The starting design is an antibody Fv, a paired heavy and light variable domain, directed at an adhesin from Cohnella, possibly a single domain of it.

Target sequence: MKISDEAKVILTSALAENDCDCLRVISEAYCCGPELSFELNKRQAHDTATTINGIVVVMDAQTTSKAENITITTNDVGELVMEDAGPSCCS

Starting design: VH: QVQLVQSGSELKKPGASVKVSCKASGYTFTNHDINWVRQAPGQGLEWMGWIDAGTGKPTYAQGFTGRFVFSLDTSVSTAYLQISSLKAEDTAVYYCARSNLVALTRRGWIYAMDVWGQGTTVTVSS VL: DIQMTQSPSTLSASVGDRVTITCRASQSVYKGLAWYQQKPGKAPKLLIYKASRLQSGVPSRFSGSGSGTEFTLTISSLQPDDFATYYCQQTLYLPWTFGQGTKLEIK

Residues are numbered sequentially along each chain. Every structure and outcome here is a computational prediction, and none is measured.

The heavy chain's CDR-H3 loop lies along a target strand, where heavy Leu104 forms a backbone hydrogen bond with Phe38. Heavy Arg106 and Arg107 pair with the target's Asp84 and Glu35. The light chain meets the target's Glu28, Tyr30 and Glu39.

## Mutant 1

What happens with serine in place of both heavy Asn100 and heavy Leu104, and arginine in place of light Lys50?

Prediction: The mutant scores far below the starting design. It cannot be placed on the target with confidence, so its contacts are unknown. Originally, heavy Asn100 hydrogen-bonds to the target's Asn18, heavy Leu104 rests against its Ile72 and Leu80, and light Lys50 pairs with its Glu28 and Glu39. This mutant cannot separate the three effects.

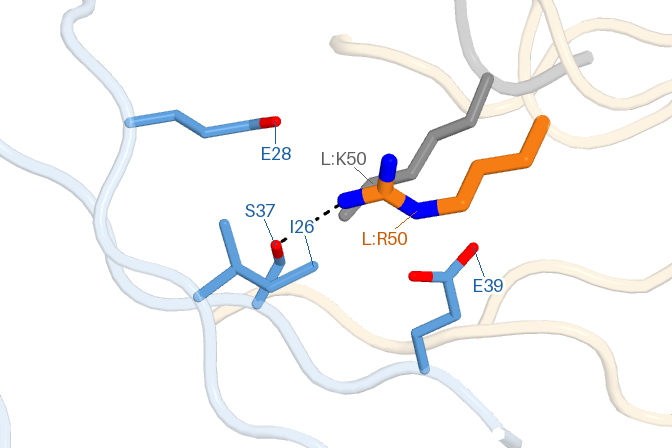
Arginine in place of light Lys50 near the target's Glu28, Ser37 and Glu39, with the old side chain gray, the new one orange and target residues blue. Dashes in these pictures mark polar contacts in a single prediction; the text goes by what most predictions agree on, which may be fewer bonds.

## Mutant 2

How does arginine in place of light Lys50 fare alone?

Prediction: It also scores far below the start. In CDR-L2, lysine forms salt bridges with the target's Glu28 and Glu39 and a hydrogen bond with Ser37. Arginine keeps Glu28 and Ser37 but loses Glu39, and several contacts elsewhere disappear. The charge is unchanged, so the larger, flatter tip probably fits less well between the two acids.

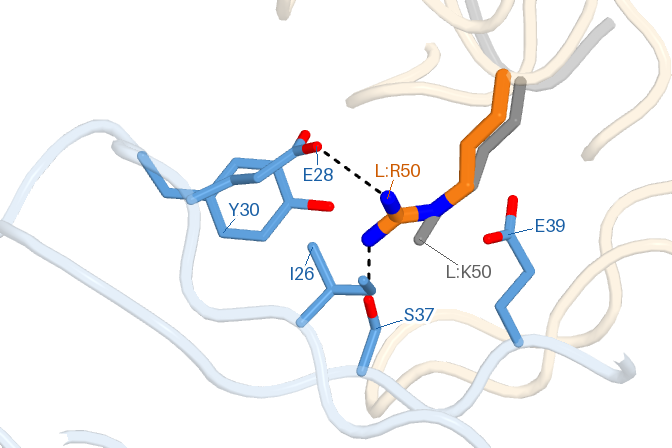
Arginine in place of light Lys50, with the target's Glu28, Ser37 and Glu39.

## Mutant 3

What does methionine in place of heavy Leu104 do?

Prediction: The design scores well below the start. Methionine keeps the backbone bond and the packing against the target's Ile72 and Leu80, and adds packing against Phe38. However, heavy Arg107 loses its hold on the target's Cys90 and Ser91. The local contacts do not explain the drop, though a longer, unbranched side chain may shift the loop.

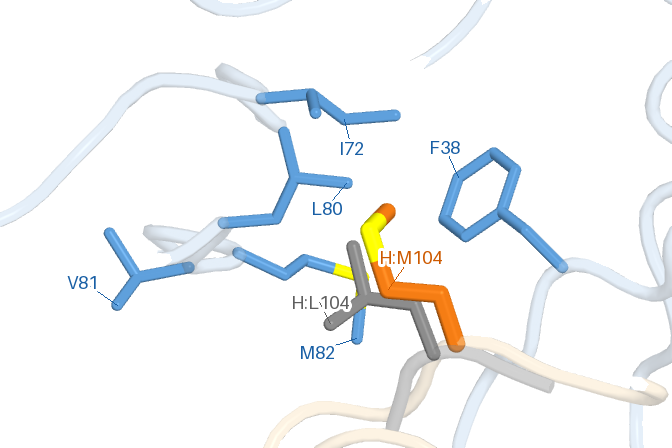
Methionine in place of heavy Leu104, with the target's Phe38, Ile72 and Leu80.

## Mutant 4

How about phenylalanine in place of heavy Trp109, in CDR-H3?

Prediction: This one scores below the start. Both rings lie against the target's Leu80, but phenylalanine lacks the ring NH with which tryptophan can bond to that residue's backbone. Heavy Leu104 gains contact with the target's Leu11, while heavy Arg107 stops packing against Ser91. The smaller ring or the missing donor may be responsible.

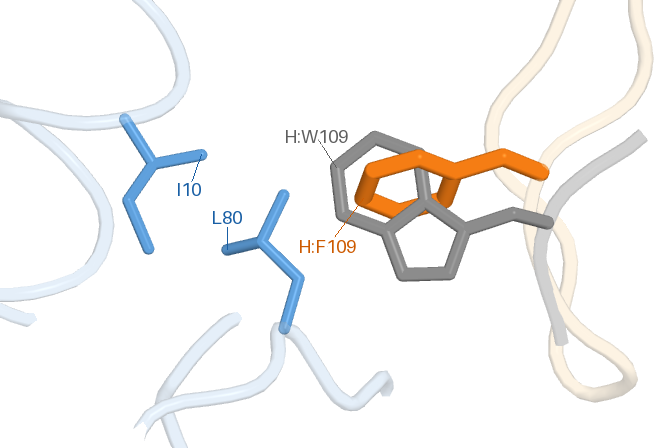
Phenylalanine in place of heavy Trp109, with the target's Ile10 and Leu80.

## Mutant 5

What follows from glutamate in place of heavy Leu104, tyrosine in place of heavy Arg106 and threonine in place of heavy Trp109?

Prediction: The mutant scores far below the start, with no reliable placement on the target. The mutations put an acid where leucine meets nonpolar residues, remove the charge facing the target's Asp84, and take a large ring away from its Leu80. Any of these could contribute.

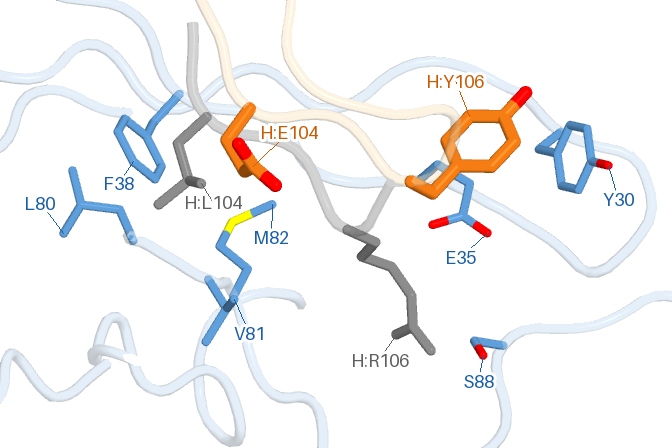
Glutamate in place of heavy Leu104 and tyrosine in place of heavy Arg106, with the target's Phe38, Leu80, Met82 and Ser88.

## Mutant 6

What is the effect of alanine in place of heavy Asn100, in CDR-H3?

Prediction: It scores above the start and becomes the best design so far. Asparagine hydrogen-bonds to the target's Asn18, which alanine only brushes. Heavy Asn31 gains a bond to the backbone of the target's Ala16, while heavy Thr105 and Arg107 each lose a contact. The smaller side chain may let the loops settle against this helix.

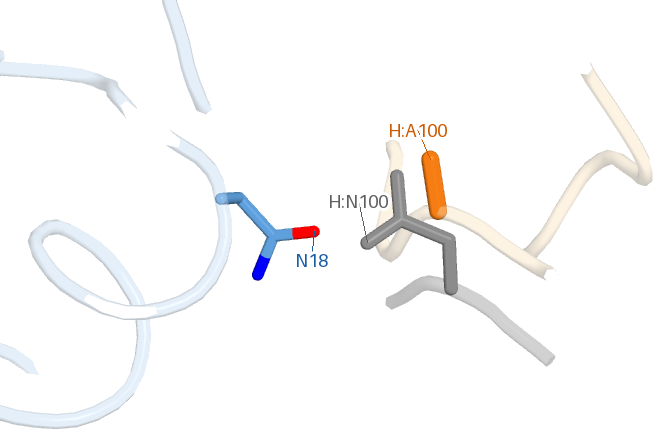
Alanine in place of heavy Asn100, beside the target's Asn18.

## Mutant 7

With heavy Ala100 kept, what does threonine in place of heavy His32 change?

Prediction: The mutant scores about level with the best design so far and is not kept. In CDR-H1, histidine bonds to the backbone of the target's Glu17 and leans on Asn18, whereas threonine just grazes Glu17. Two nearby hydrogen bonds also go, and heavy Trp109 regains its bond to the target's Leu80. Histidine's contacts appear dispensable.

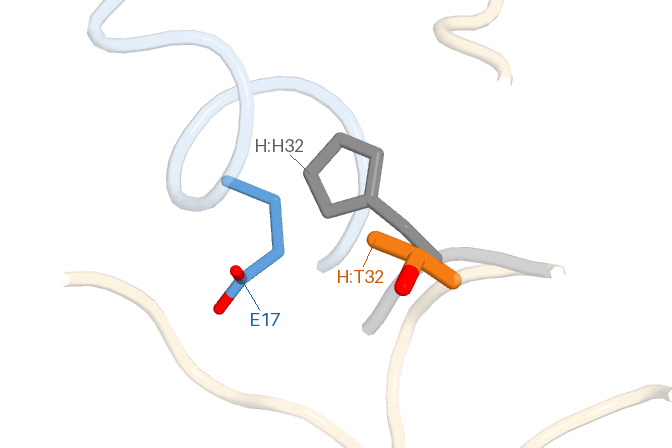
Threonine in place of heavy His32 near the target's Glu17, with the old binder laid onto the new pose.

## Mutant 8

How does the design respond to glycine in place of heavy Ala103?

Prediction: It scores far below the best design so far, and its position on the target becomes uncertain. Alanine sits against the target's Glu39, right before the backbone bond made by heavy Leu104. Glycine removes that methyl group and frees the backbone, which plausibly unsettles this stretch of CDR-H3.

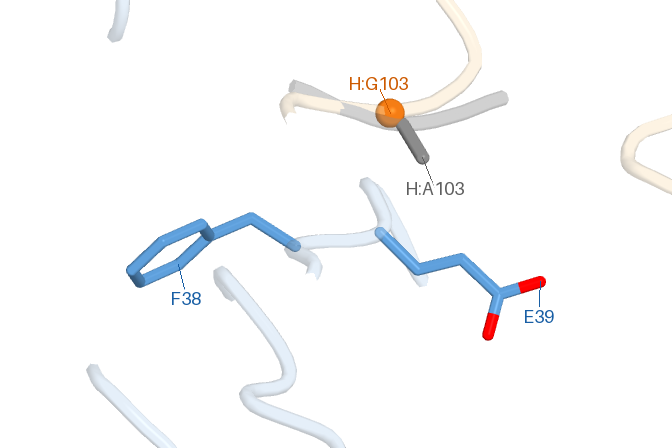
Glycine in place of heavy Ala103, with the target's Phe38 and Glu39.

## Mutant 9

What comes of arginine in place of heavy Leu101, in CDR-H3?

Prediction: The mutant scores above the best design so far and replaces it. Leucine touches the target's Leu40 and bonds through its backbone to Asn18. Arginine instead forms a salt bridge with Glu17, while heavy Trp109 takes up contact with Leu40 and heavy Asn31 loses its bond to Ala16. A long, positive side chain seems suited to this acidic helix.

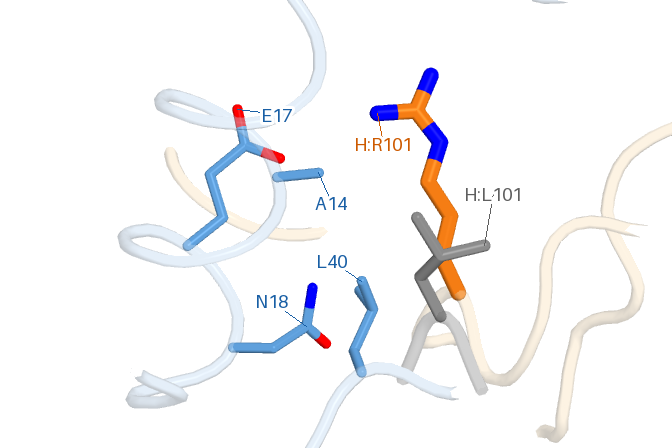
Arginine in place of heavy Leu101, with the target's Glu17, Asn18 and Leu40.

## Mutant 10

With heavy Ala100 and Arg101 as the base, what about valine in place of heavy Ala100, alanine in place of light Ser28 and lysine in place of light Arg53?

Prediction: Together they score far below the best design so far. Valine, like alanine, hardly meets the target's Asn18. Light Ala28 loses serine's hydrogen bonds to the target's Tyr30 and Ser91, and light Lys53 reaches Glu39 but no longer Glu28. The light chain's losses are a plausible cause, but no mutation is isolated.

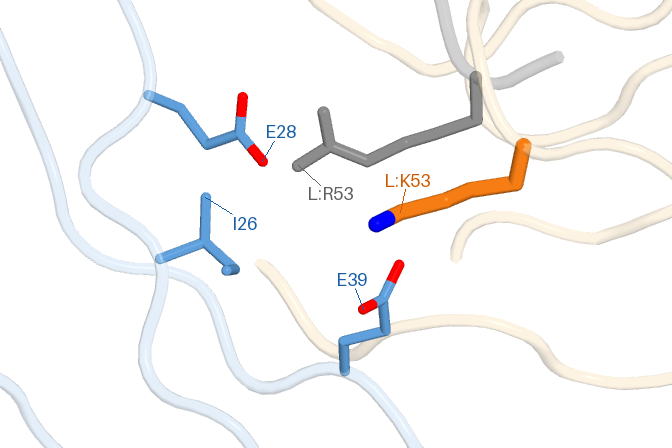
Lysine in place of light Arg53, with the target's Ile26, Glu28 and Glu39.

## Mutant 11

Does threonine in place of light Leu94 matter?

Prediction: It scores about the same as the best design so far, which stays. Neither side chain at this CDR-L3 position makes steady contact with the target, which likely explains the tolerance.

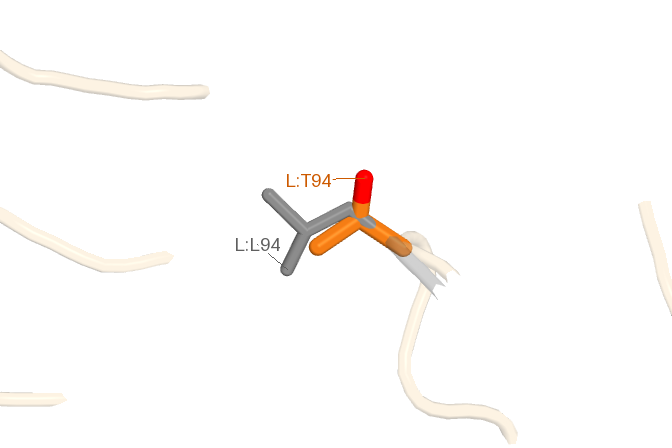
Threonine in place of light Leu94, with no target residue close enough to draw.

## Mutant 12

What does aspartate in place of light Tyr30, in CDR-L1, bring?

Prediction: The design scores far below the best so far. Tyrosine lies against the target's Tyr30 and Glu35, while aspartate keeps only the first contact. Heavy His32 and Arg101 also lose their bonds to the target's Glu17, though heavy Asn31 gains one. Losing the ring and putting an acid near Glu35 may both hurt.

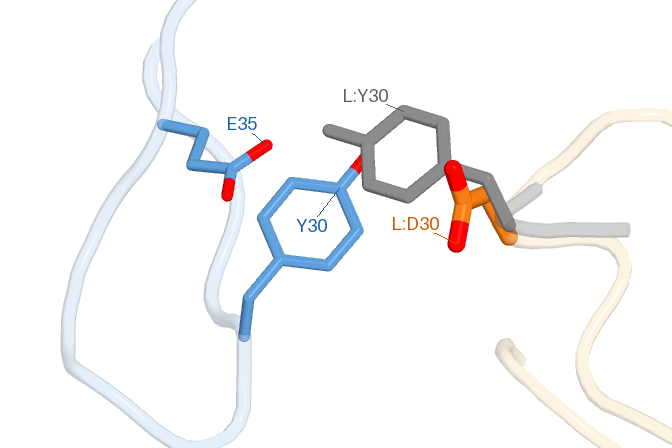
Aspartate in place of light Tyr30, with the target's Tyr30 and Glu35.

## Mutant 13

And glutamate in place of light Tyr30?

Prediction: This too scores far below the best design so far. The longer acid again touches the target's Tyr30 but not Glu35, and the heavy chain's contacts shift in the same way. Light Lys31 gains a salt bridge with the target's Glu28, but extra reach evidently does not replace a neutral aromatic ring.

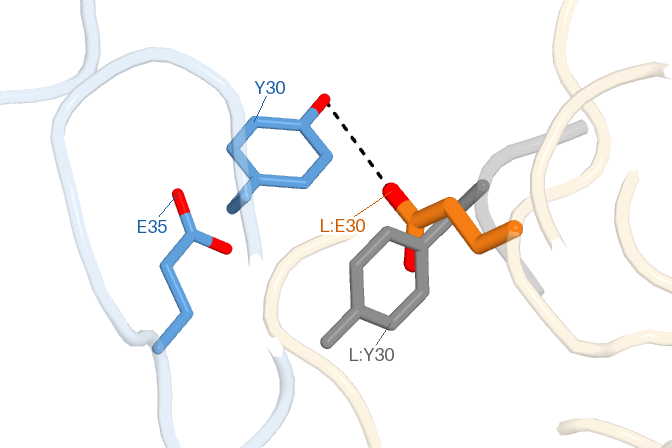
Glutamate in place of light Tyr30, with the target's Tyr30 and Glu35.

## Mutant 14

How does threonine in place of light Ser28, in CDR-L1, compare?

Prediction: It scores below the best design so far. Serine hydrogen-bonds to the target's Tyr30 and the backbone of Ser91. Threonine retains a hydroxyl but makes no steady contact, perhaps because its added methyl crowds the site. Heavy His32 and Arg101 again lose their bonds to the target's Glu17.

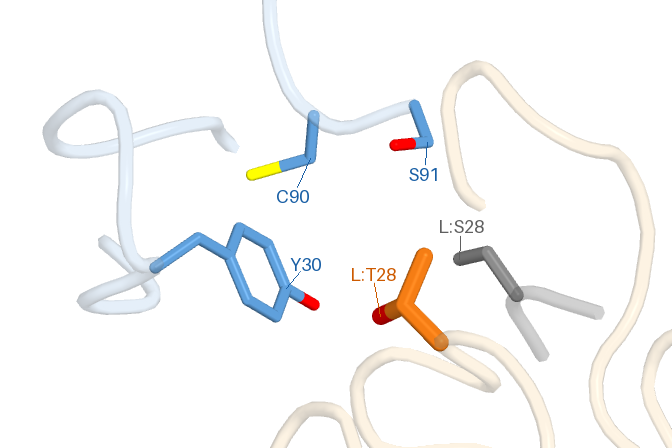
Threonine in place of light Ser28, with the target's Tyr30, Cys90 and Ser91.

## Mutant 15

What happens with proline in place of heavy Arg101, glutamine in place of heavy Arg106 and asparagine in place of heavy Arg107?

Prediction: The combination scores far below the best design so far. Salt bridges from heavy 101 to the target's Glu17 and from heavy 107 to Glu35 vanish, as do light Ser28's hydrogen bonds. Heavy Gln106 rests on the target's Met82, which arginine only skims in this design. Removing three positive charges probably suits this acidic surface poorly, though proline may also distort the loop.

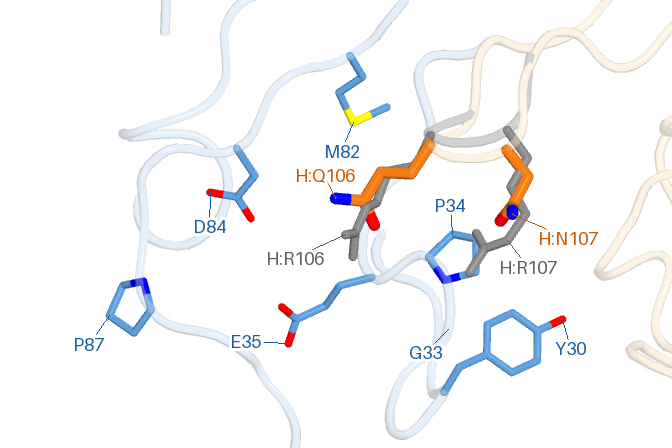
Glutamine in place of heavy Arg106 and asparagine in place of heavy Arg107, with the target's Glu35, Met82 and Asp84.

## Mutant 16

What results from lysine in place of heavy His32, glutamine in place of heavy Ala112 and threonine in place of light Leu94?

Prediction: The mutant scores above the best design so far, and all three mutations are kept. The contacts do not explain the gain. Lysine gives up histidine's bond to the backbone of the target's Glu17 and only grazes Glu17 and Asn18, while heavy Arg101 loses its salt bridge. Heavy 112 and light 94 have no steady target contact before or after. Added positive charge may help, but the credit cannot be assigned.

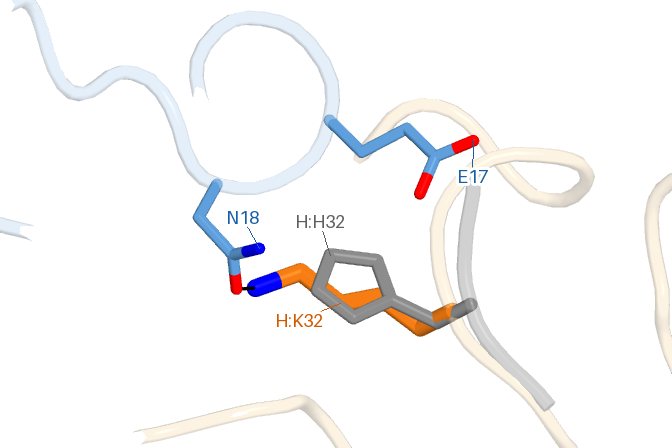
Lysine in place of heavy His32, with the target's Glu17 and Asn18.

## Mutant 17

On that design, what does glycine in place of heavy Ala53 do?

Prediction: The mutant scores on a par with the best design so far and is not kept. This CDR-H2 position has no steady target contact with either residue, so its methyl group appears to matter little.

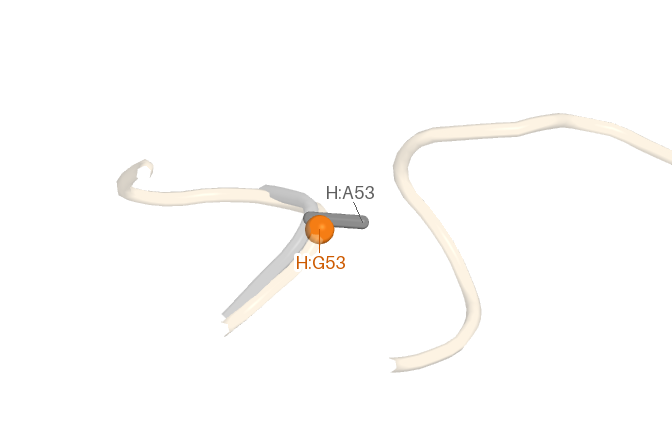
Glycine in place of heavy Ala53, with no target residue close enough to draw.

## What the target wants

The best design overall is mutant 16, carrying heavy Lys32, Ala100, Arg101 and Gln112 and light Thr94. It scores far above the start, with a confidently predicted interface.

Final design: VH: QVQLVQSGSELKKPGASVKVSCKASGYTFTNKDINWVRQAPGQGLEWMGWIDAGTGKPTYAQGFTGRFVFSLDTSVSTAYLQISSLKAEDTAVYYCARSARVALTRRGWIYQMDVWGQGTTVTVSS VL: DIQMTQSPSTLSASVGDRVTITCRASQSVYKGLAWYQQKPGKAPKLLIYKASRLQSGVPSRFSGSGSGTEFTLTISSLQPDDFATYYCQQTLYTPWTFGQGTKLEIK

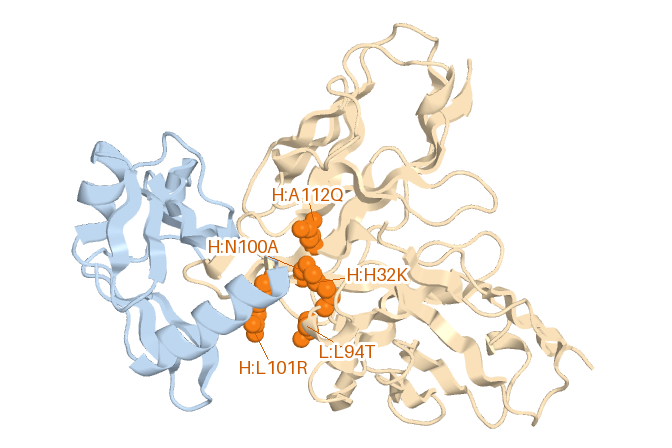
The whole final complex, with the target pale blue, the binder pale orange and the side chains that differ from the start as orange spheres.

The predictions favor a CDR-H3 that pairs backbone to backbone with the target, heavy Val102 with Leu40 and heavy Leu104 with Phe38. They favor alanine over glycine at heavy 103, leucine over methionine at heavy 104, and tryptophan at heavy 109 to cover the target's Leu11, Leu40 and Leu80.

Around that core, they favor positive side chains facing the target's acids: heavy Arg106 at Asp84, heavy Arg107 at Glu35, light Lys50 at Glu28 and Glu39, and light Arg53 at Glu39. Near the target's Tyr30, they prefer a small hydroxyl at light 28 and tyrosine at light 30. Beside the helix carrying Glu17 and Asn18, they prefer alanine at heavy 100 and arginine at heavy 101, although that arginine's salt bridge does not persist.

The predictions argue against acids at light 30, stripping CDR-H3 of its arginines, and even conservative swaps at close contacts, such as arginine at light 50 or threonine at light 28.